Mutations in a minibinder against a Sphingomonas transcriptional repressor

The target was a transcriptional repressor from Sphingomonas, possibly a single domain of it.

Target sequence: MAGIAMAEGKRNSGFLHDRVLRLLKAQHPHPLTGLQLAELLQAEGDVVPVSQVYRALRRLIDEGAIRKILVAGGYAPVWRESVVLLWCRVCGEVREVPCPEVFQRLEAIAGGLKAPHCLIEVPGVCAACAEVP

Starting minibinder sequence: SRKERREVRAEAKETLKTFRAIWKNRGFSKKERKELMRLLAEALKKAKTVRAVLRLKSRVLNARTPEAIEEVALAYIQ

Co-folded model of the target and the binder:
Amino acid sequence: MAGIAMAEGKRNSGFLHDRVLRLLKAQHPHPLTGLQLAELLQAEGDVVPVSQVYRALRRLIDEGAIRKILVAGGYAPVWRESVVLLWCRVCGEVREVPCPEVFQRLEAIAGGLKAPHCLIEVPGVCAACAEVP
Amino acid sequence: SRKERREVRAEAKETLKTFRAIWKNRGFSKKERKELMRLLAEALKKAKTVRAVLRLKSRVLNARTPEAIEEVALAYIQ
């Protein structure tokens, strides 16, 4: 039983990383919280401790595959670098808007610090939600 | 297009499967789950794009109680 448990634990850790990323990509452009990810994984038949979900999220952040969306309290895939993140407070959608000139200026001001990790969030109301009577 | 309609139906089917499991795991009663599944299916018929399905899924994910879920679904059915 110990060998089966250890193999299962390693497989869960590796597969969890890939599955978390898949779920985030599948729900794009809506961020998911760690708790929502755990619930979605359980719905797929996996009993996954929430702590393991957050470990997978931390690993994905360290790899640059995802980012935390602070205004939403959730996580989203990284599609492009040097973006402003527009967030609709009505529908919760996040959209990446490339702004390389802004990030180039910030990098110049910072004297060569890596600007790719600079995150700019702009909360508002998207056009679709603004048109609702 | 026919390809887009097939994609929308596939996403809707997967969404129904997902919430059937989630609501069971949350401990909702069998009666509650049956009614919520019917309402979600009707709301999903109103979603004509994959993006619309995902938006509805997000709103239902954020709704924690049967009453809140019902309110989300009814807003789409109207």

All structures and binding outcomes described here were computed, not measured.

Candidate 1 put p.Lys57Leu into the starting binder, which served as the first template, and the predicted hold on the target loosened greatly. Lys57, in helix 3, had rested against target Gln27; with leucine, the binder could not be placed reliably. A branched hydrocarbon may have suited that polar neighbour less well than a flexible, charged chain. The mutation was dropped.

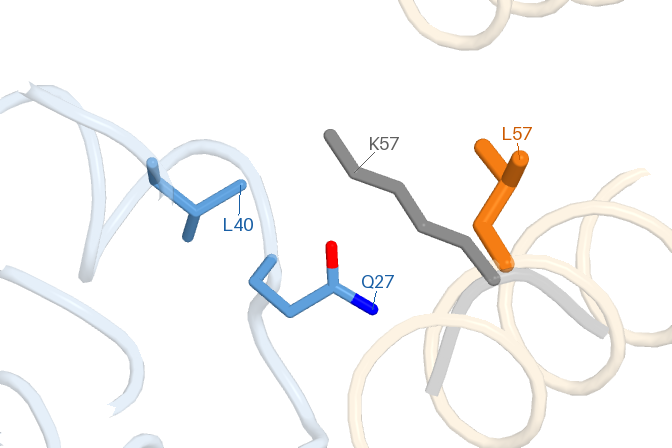
The p.Lys57Leu variant overlaid on the template's pose, with the old side chain gray, the new one orange, and target Gln27 and Leu40 blue. Throughout, dashed lines are the polar contacts of just the one model drawn; some don't hold up in repeat predictions, and the text doesn't count them.

Candidate 2 carried p.Glu11Trp, which, according to the prediction, made the binder better at holding the target. Glu11, in helix 1, had made no lasting contact, whereas tryptophan lay against target Ala26. Its broad ring probably supplied a nonpolar surface for the alanine's methyl group. Although binder Arg55 lost its contact with target His30, this candidate became the template.

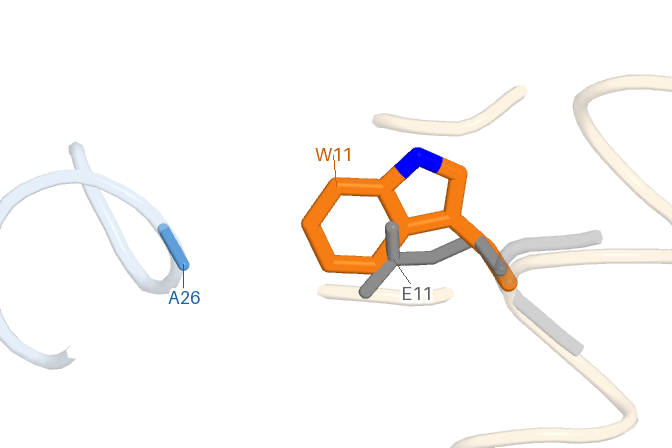
The p.Glu11Trp site beside target Ala26.

Candidate 3 tried p.Lys57Leu on the new template, and predicted binding went down sharply. Replacing the lysine beside target Gln27 again left no dependable model of the complex, so binder Trp11 had not made leucine tolerable there. Lys57 was kept.

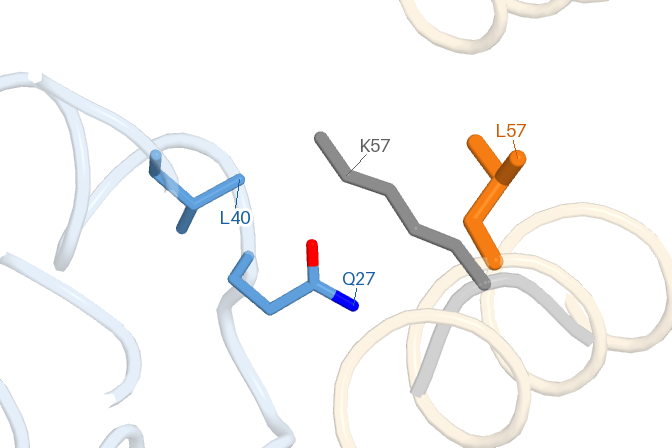
The p.Lys57Leu variant overlaid on the template's pose near target Gln27 and Leu40.

With p.Glu14Gln, p.Leu54Lys, p.Arg59Glu and p.Ala75Ser in candidate 4, the modelled hold tightened. Leu54, in helix 3, had leaned on target Gln27 and hydrogen-bonded to it through its own backbone. Lysine kept that bond and added hydrogen bonds to the backbone of target Ala26 and His28, as suits an amino group near carbonyl oxygens. Elsewhere, binder Arg55 regained target His30, and binder Leu61 reached target Gln36.

Binder positions 14, 59 and 75, in helices 1, 3 and 4, had no persistent target contact before or after. Lys54 was thus the likeliest contributor, though this candidate did not isolate it. All four mutations entered the template.

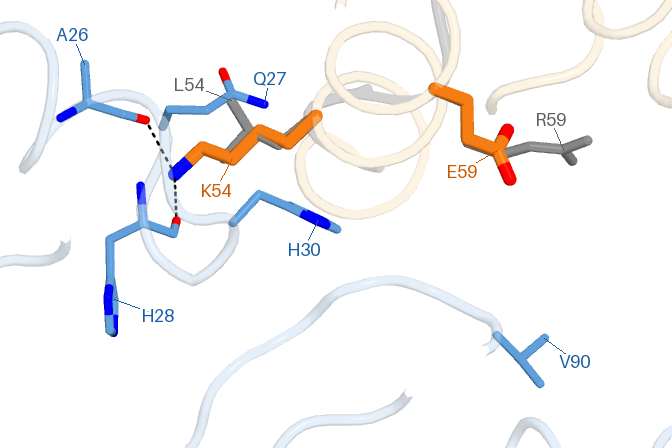
The p.Leu54Lys and p.Arg59Glu sites with target Ala26, Gln27, His28, His30 and Val90.

Candidate 5 combined p.Ile22Asn, p.Glu59Ile, p.Leu61Phe and p.Asn62Ser, and was predicted to be far worse at holding the target. In the template, Ile22 of helix 1 had touched target Glu39. In helix 3, Leu61 had sat against target Gln36 and Leu40, Asn62 had hydrogen-bonded to that glutamine, and Glu59 had lacked a regular partner. The variant had no trustworthy placement, and the loss could not be assigned to one mutation. None was kept.

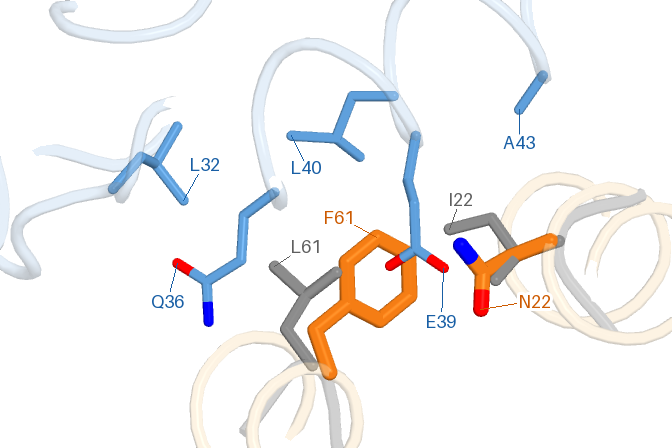
The p.Leu61Phe and p.Ile22Asn sites overlaid on the template's pose near target Leu32, Gln36, Glu39, Leu40 and Ala43.

Candidate 6 brought p.Arg26Gln, p.Ser58Gln, p.Leu61Phe and p.Asn62Glu, and computed binding fell steeply. The binder gave up the charge with which Arg26 had paired with target Glu39, and changed the helix 3 residues facing target His30, Gln36 and Leu40. No convincing complex emerged. Phe61 was shared with the previous candidate and may have been too bulky, but it was never tested alone. The template stood.

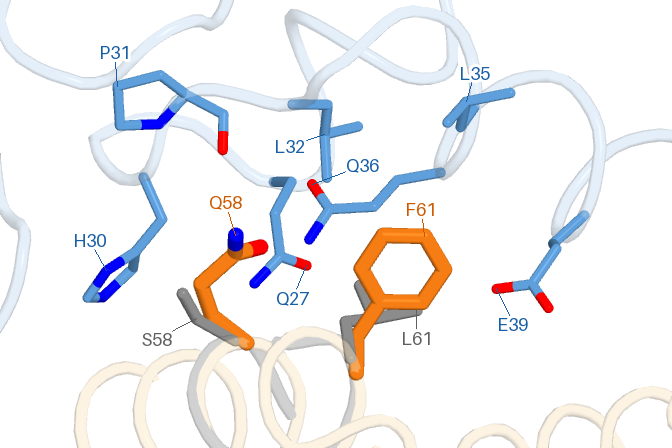
The p.Leu61Phe and p.Ser58Gln sites overlaid on the template's pose near target His30, Leu32, Gln36 and Glu39.

With p.Thr18Met, p.Lys54Gln, p.Arg55Met and p.Lys57Gln in candidate 7, the predicted hold became much looser. Binder Thr18 had only grazed target Leu40 and Ala43, but binder Lys54 had bonded to the target backbone, Arg55 had met target His30 and Cys91, and Lys57 had met target Gln27. The variant's position was uncertain. Stripping so much positive charge from helix 3 was one possible cause, though the effects were inseparable. The set was discarded.

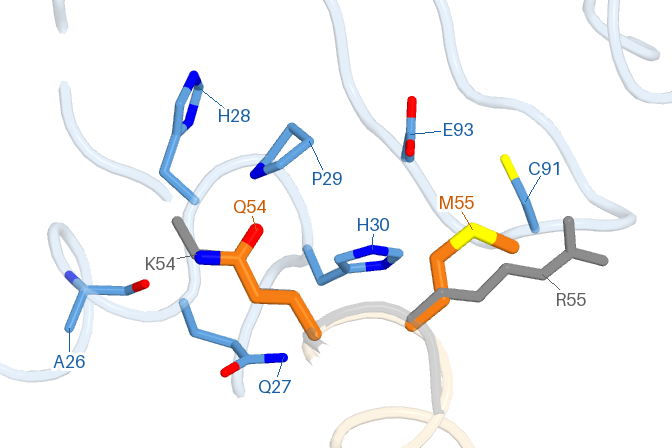
The p.Lys54Gln and p.Arg55Met sites overlaid on the template's pose near target Ala26, Gln27, His28, His30 and Cys91.

According to the prediction, p.Lys54Tyr made candidate 8 much worse at holding the target. The bond from the binder's backbone to target Gln27 survived, but those to target Ala26 and His28 vanished, and binder Leu61 lost target Gln36. The rigid ring presumably could not put its hydroxyl where lysine had put its amino group. Lys54 stayed.

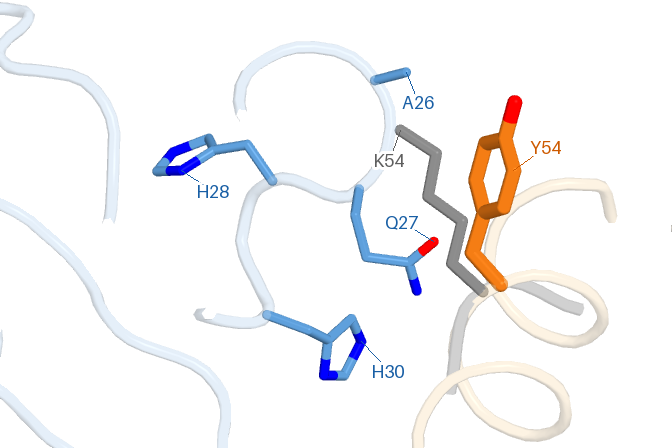
The p.Lys54Tyr site with target Ala26, Gln27, His28 and His30.

Candidate 9 carried p.Lys54Val, and expected binding went down by a wide margin. Valine behaved much like the original leucine, touching target Gln27 and keeping the backbone bond, but its side chain could donate no hydrogen bonds. A new contact between binder Ile22 and target Ala43 did not compensate. This again suggested that lysine's polar tip mattered, and the template was unchanged.

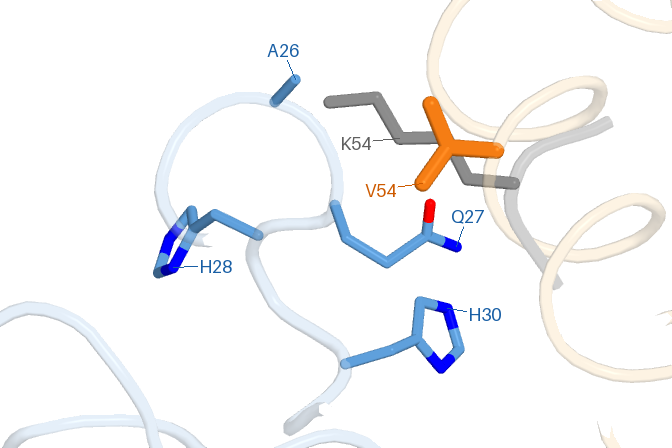
The p.Lys54Val site with target Ala26, Gln27, His28 and His30.

With p.Arg26Asp in candidate 10, the computed hold loosened severely. Arg26, in helix 1, had formed a salt bridge with target Glu39. Aspartate offered a short, negative side chain to that acid, probably turning attraction into repulsion, and no reliable bound arrangement was found. The mutation was rejected.

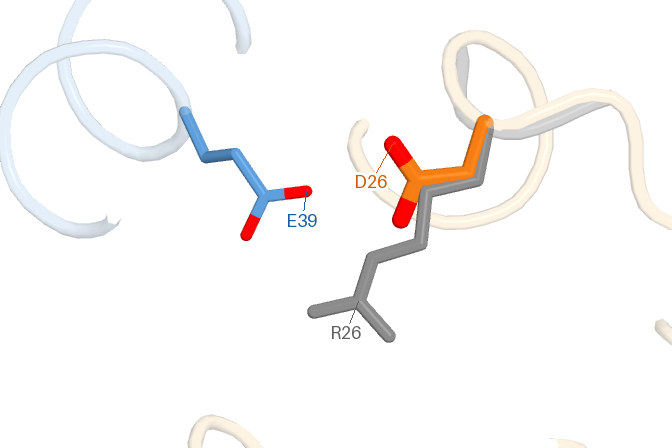
The p.Arg26Asp variant overlaid on the template's pose near target Glu39.

Candidate 11, the reversion p.Trp11Glu, was predicted to be worse at holding the target. The contact with target Ala26 disappeared, as did that between binder Leu61 and target Gln36. The result mirrored candidate 2 and supported the value of a large ring at this spot. Trp11 remained.

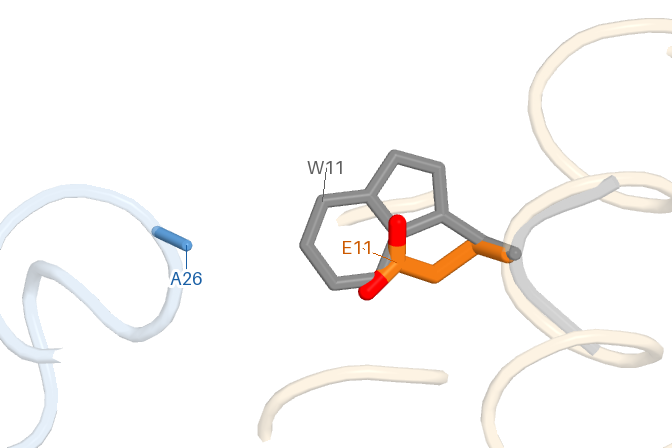
The p.Trp11Glu site beside target Ala26.

Under p.Arg26His in candidate 12, modelled binding dropped heavily. Histidine is shorter than arginine and mostly uncharged at neutral pH, so it was unlikely to preserve the salt bridge to target Glu39, and the binder found no settled position. Avoiding a negative charge was apparently not enough. Arg26 was retained.

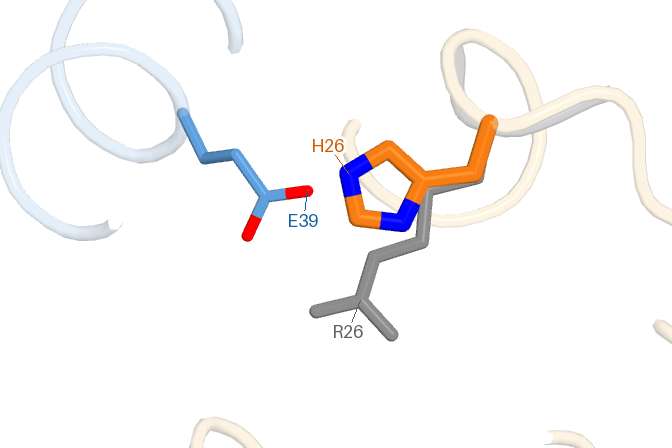
The p.Arg26His variant overlaid on the template's pose near target Glu39.

With p.Arg51Glu in candidate 13, the predicted hold weakened greatly. Arg51, in helix 3, had made a salt bridge to Glu93 on a target strand. Reversing the charge probably set two acids against each other, and the complex could no longer be modelled with confidence. The template kept its arginine.

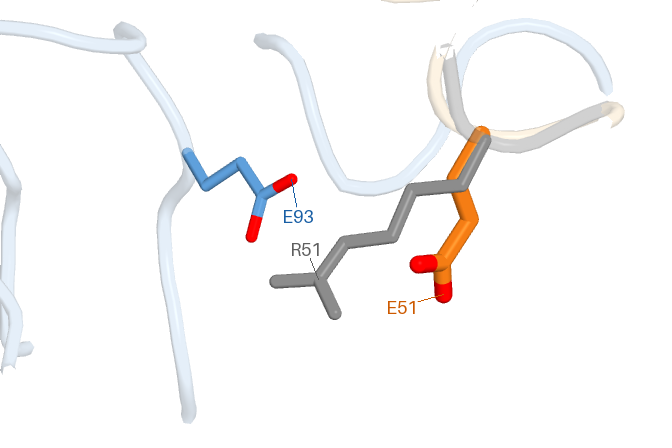
The p.Arg51Glu variant overlaid on the template's pose near target Glu93.

According to the prediction, p.Arg55Ser made candidate 14 far worse at holding the target. The long arginine in helix 3 had lain against target His30 and Cys91, both in loops, whereas serine only brushed the histidine. It seemed too short to fill the space between them, though the lost charge may also have counted. It was not adopted.

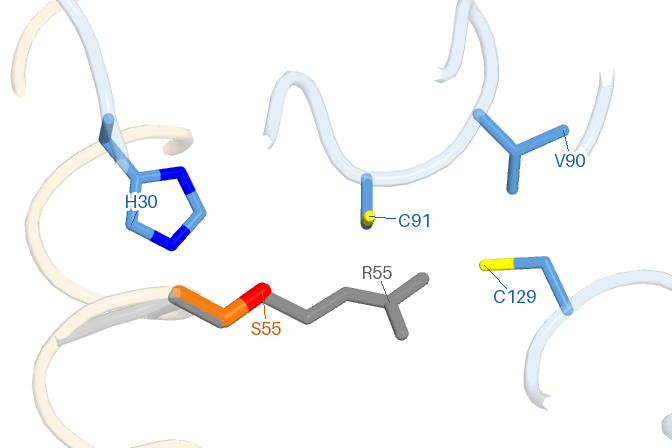
The p.Arg55Ser site with target His30, Val90, Cys91 and Cys129.

Candidate 15 introduced p.Leu61Arg, and predicted binding went down steeply. Leucine had fitted against Gln36 and Leu40, a turn apart on a target helix. With arginine no credible placement remained, perhaps because a longer, charged side chain was hard to accommodate against the target's leucine. Leu61 stayed in the template.

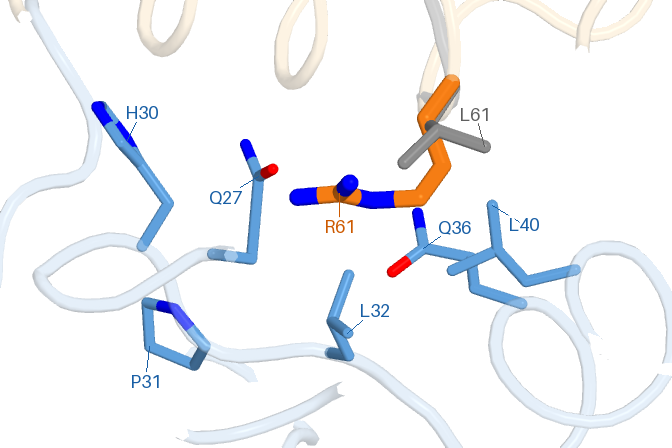
The p.Leu61Arg variant overlaid on the template's pose near target His30, Leu32, Gln36 and Leu40.

With p.Lys57Met, p.Ser58Arg, p.Leu61Asp and p.Arg64Met in candidate 16, the modelled hold loosened greatly. The old residues had engaged target Gln27, His30, Gln36 and Leu40, with Arg64 reaching from a binder loop to form a salt bridge with target Glu39.

The variant sat differently on the target. Its Met57 met target Leu35, Val50 and Tyr54, its Arg58 skimmed target Thr33 and Leu35, and its Met64 touched target Leu70. Its Asp61 lay against target Tyr54, hydrogen-bonded to target Tyr75, and made a salt bridge and a backbone hydrogen bond with target Lys68. These plausible contacts evidently did not make up for the old interface, and the template stood.

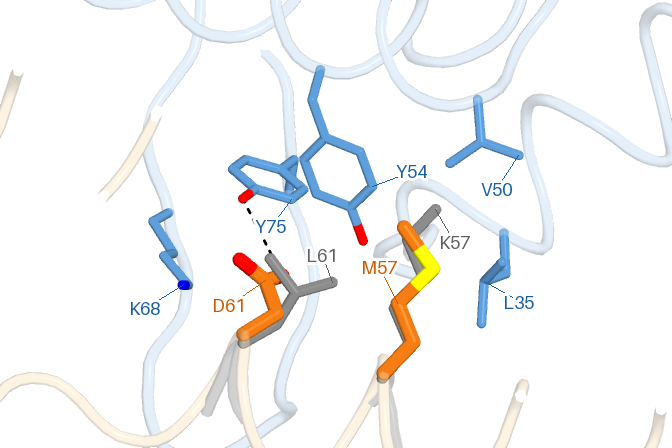
The p.Leu61Asp and p.Lys57Met sites, with the old binder overlaid on the new pose, near target Leu35, Val50, Tyr54, Lys68 and Tyr75.

Candidate 17 carried p.Ser58Phe, which was predicted to make the binder better at holding the target. The small serine in helix 3 had touched only target His30, while phenylalanine covered both His30 and Leu32 of that loop, probably burying more nonpolar surface. The gain came even though binder Arg55 lost target His30 and binder Lys57 lost target Gln27, so the latter contact alone hardly explained the earlier results at position 57. This candidate became the template.

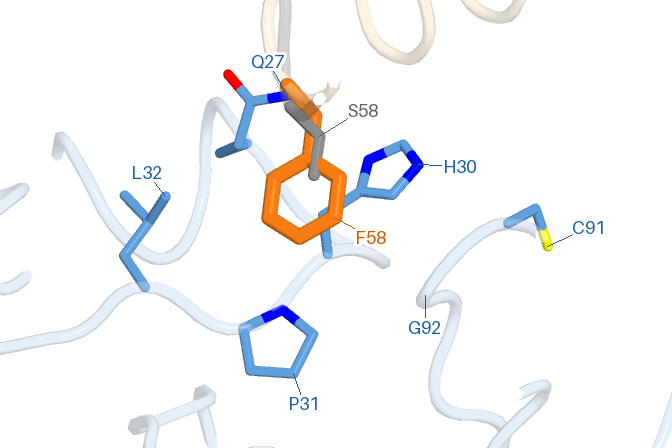
The p.Ser58Phe site with target Gln27, His30, Pro31, Leu32, Cys91 and Gly92.

Candidate 18 added p.Asn62Phe, and computed binding went down. The hydrogen bond to target Gln36 gave way to simple packing, and binder Phe58, one helical turn away, lost target Leu32. An amide appeared to partner the glutamine better than a ring, which may also have disturbed its neighbour. Asn62 was kept.

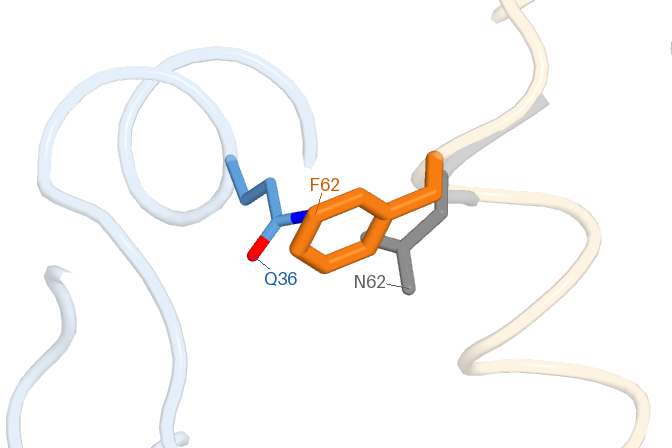
The p.Asn62Phe site beside target Gln36.

The best design overall was candidate 17, carrying p.Glu11Trp, p.Glu14Gln, p.Leu54Lys, p.Ser58Phe, p.Arg59Glu and p.Ala75Ser. It was predicted to bind far better than the starting design, with a confidently modelled interface.

Final sequence: SRKERREVRAWAKQTLKTFRAIWKNRGFSKKERKELMRLLAEALKKAKTVRAVKRLKFEVLNARTPEAIEEVALSYIQ

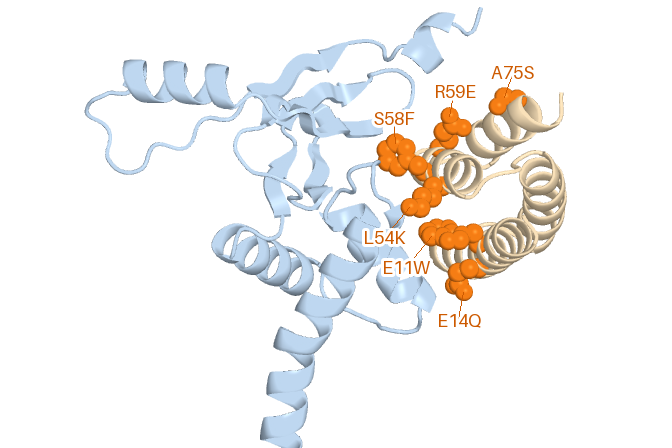
The whole final complex, with the target pale blue, the binder pale orange, and side chains that differ from the start as orange spheres.

The predictions favored a binder that presented helices 1 and 3 with positive charges opposite the target's acids: Arg26, joined by the loop residue Arg64, at target Glu39, and Arg51 at target Glu93. They also favored a flexible hydrogen-bond donor, Lys54, at the backbone of target Ala26 and His28, an amide, Asn62, at target Gln36, and a long side chain, Arg55, against target Cys91. Nonpolar bulk was rewarded in particular places, with binder Trp11 on target Ala26, Phe58 on target His30 and Leu32, and Leu61 on target Gln36 and Leu40. Binder Ala21, Ile22 and Asn25 completed the interface along target Glu39, Gln42 and Ala43, but were not tested singly.

The predictions disfavored acids at binder positions 11, 26 and 51, histidine at 26, tyrosine or valine at 54, serine at 55, leucine at 57, arginine at 61 and phenylalanine at 62. In general, they favored added rings where these reached nonpolar target surface while leaving the existing salt bridges and hydrogen bonds intact.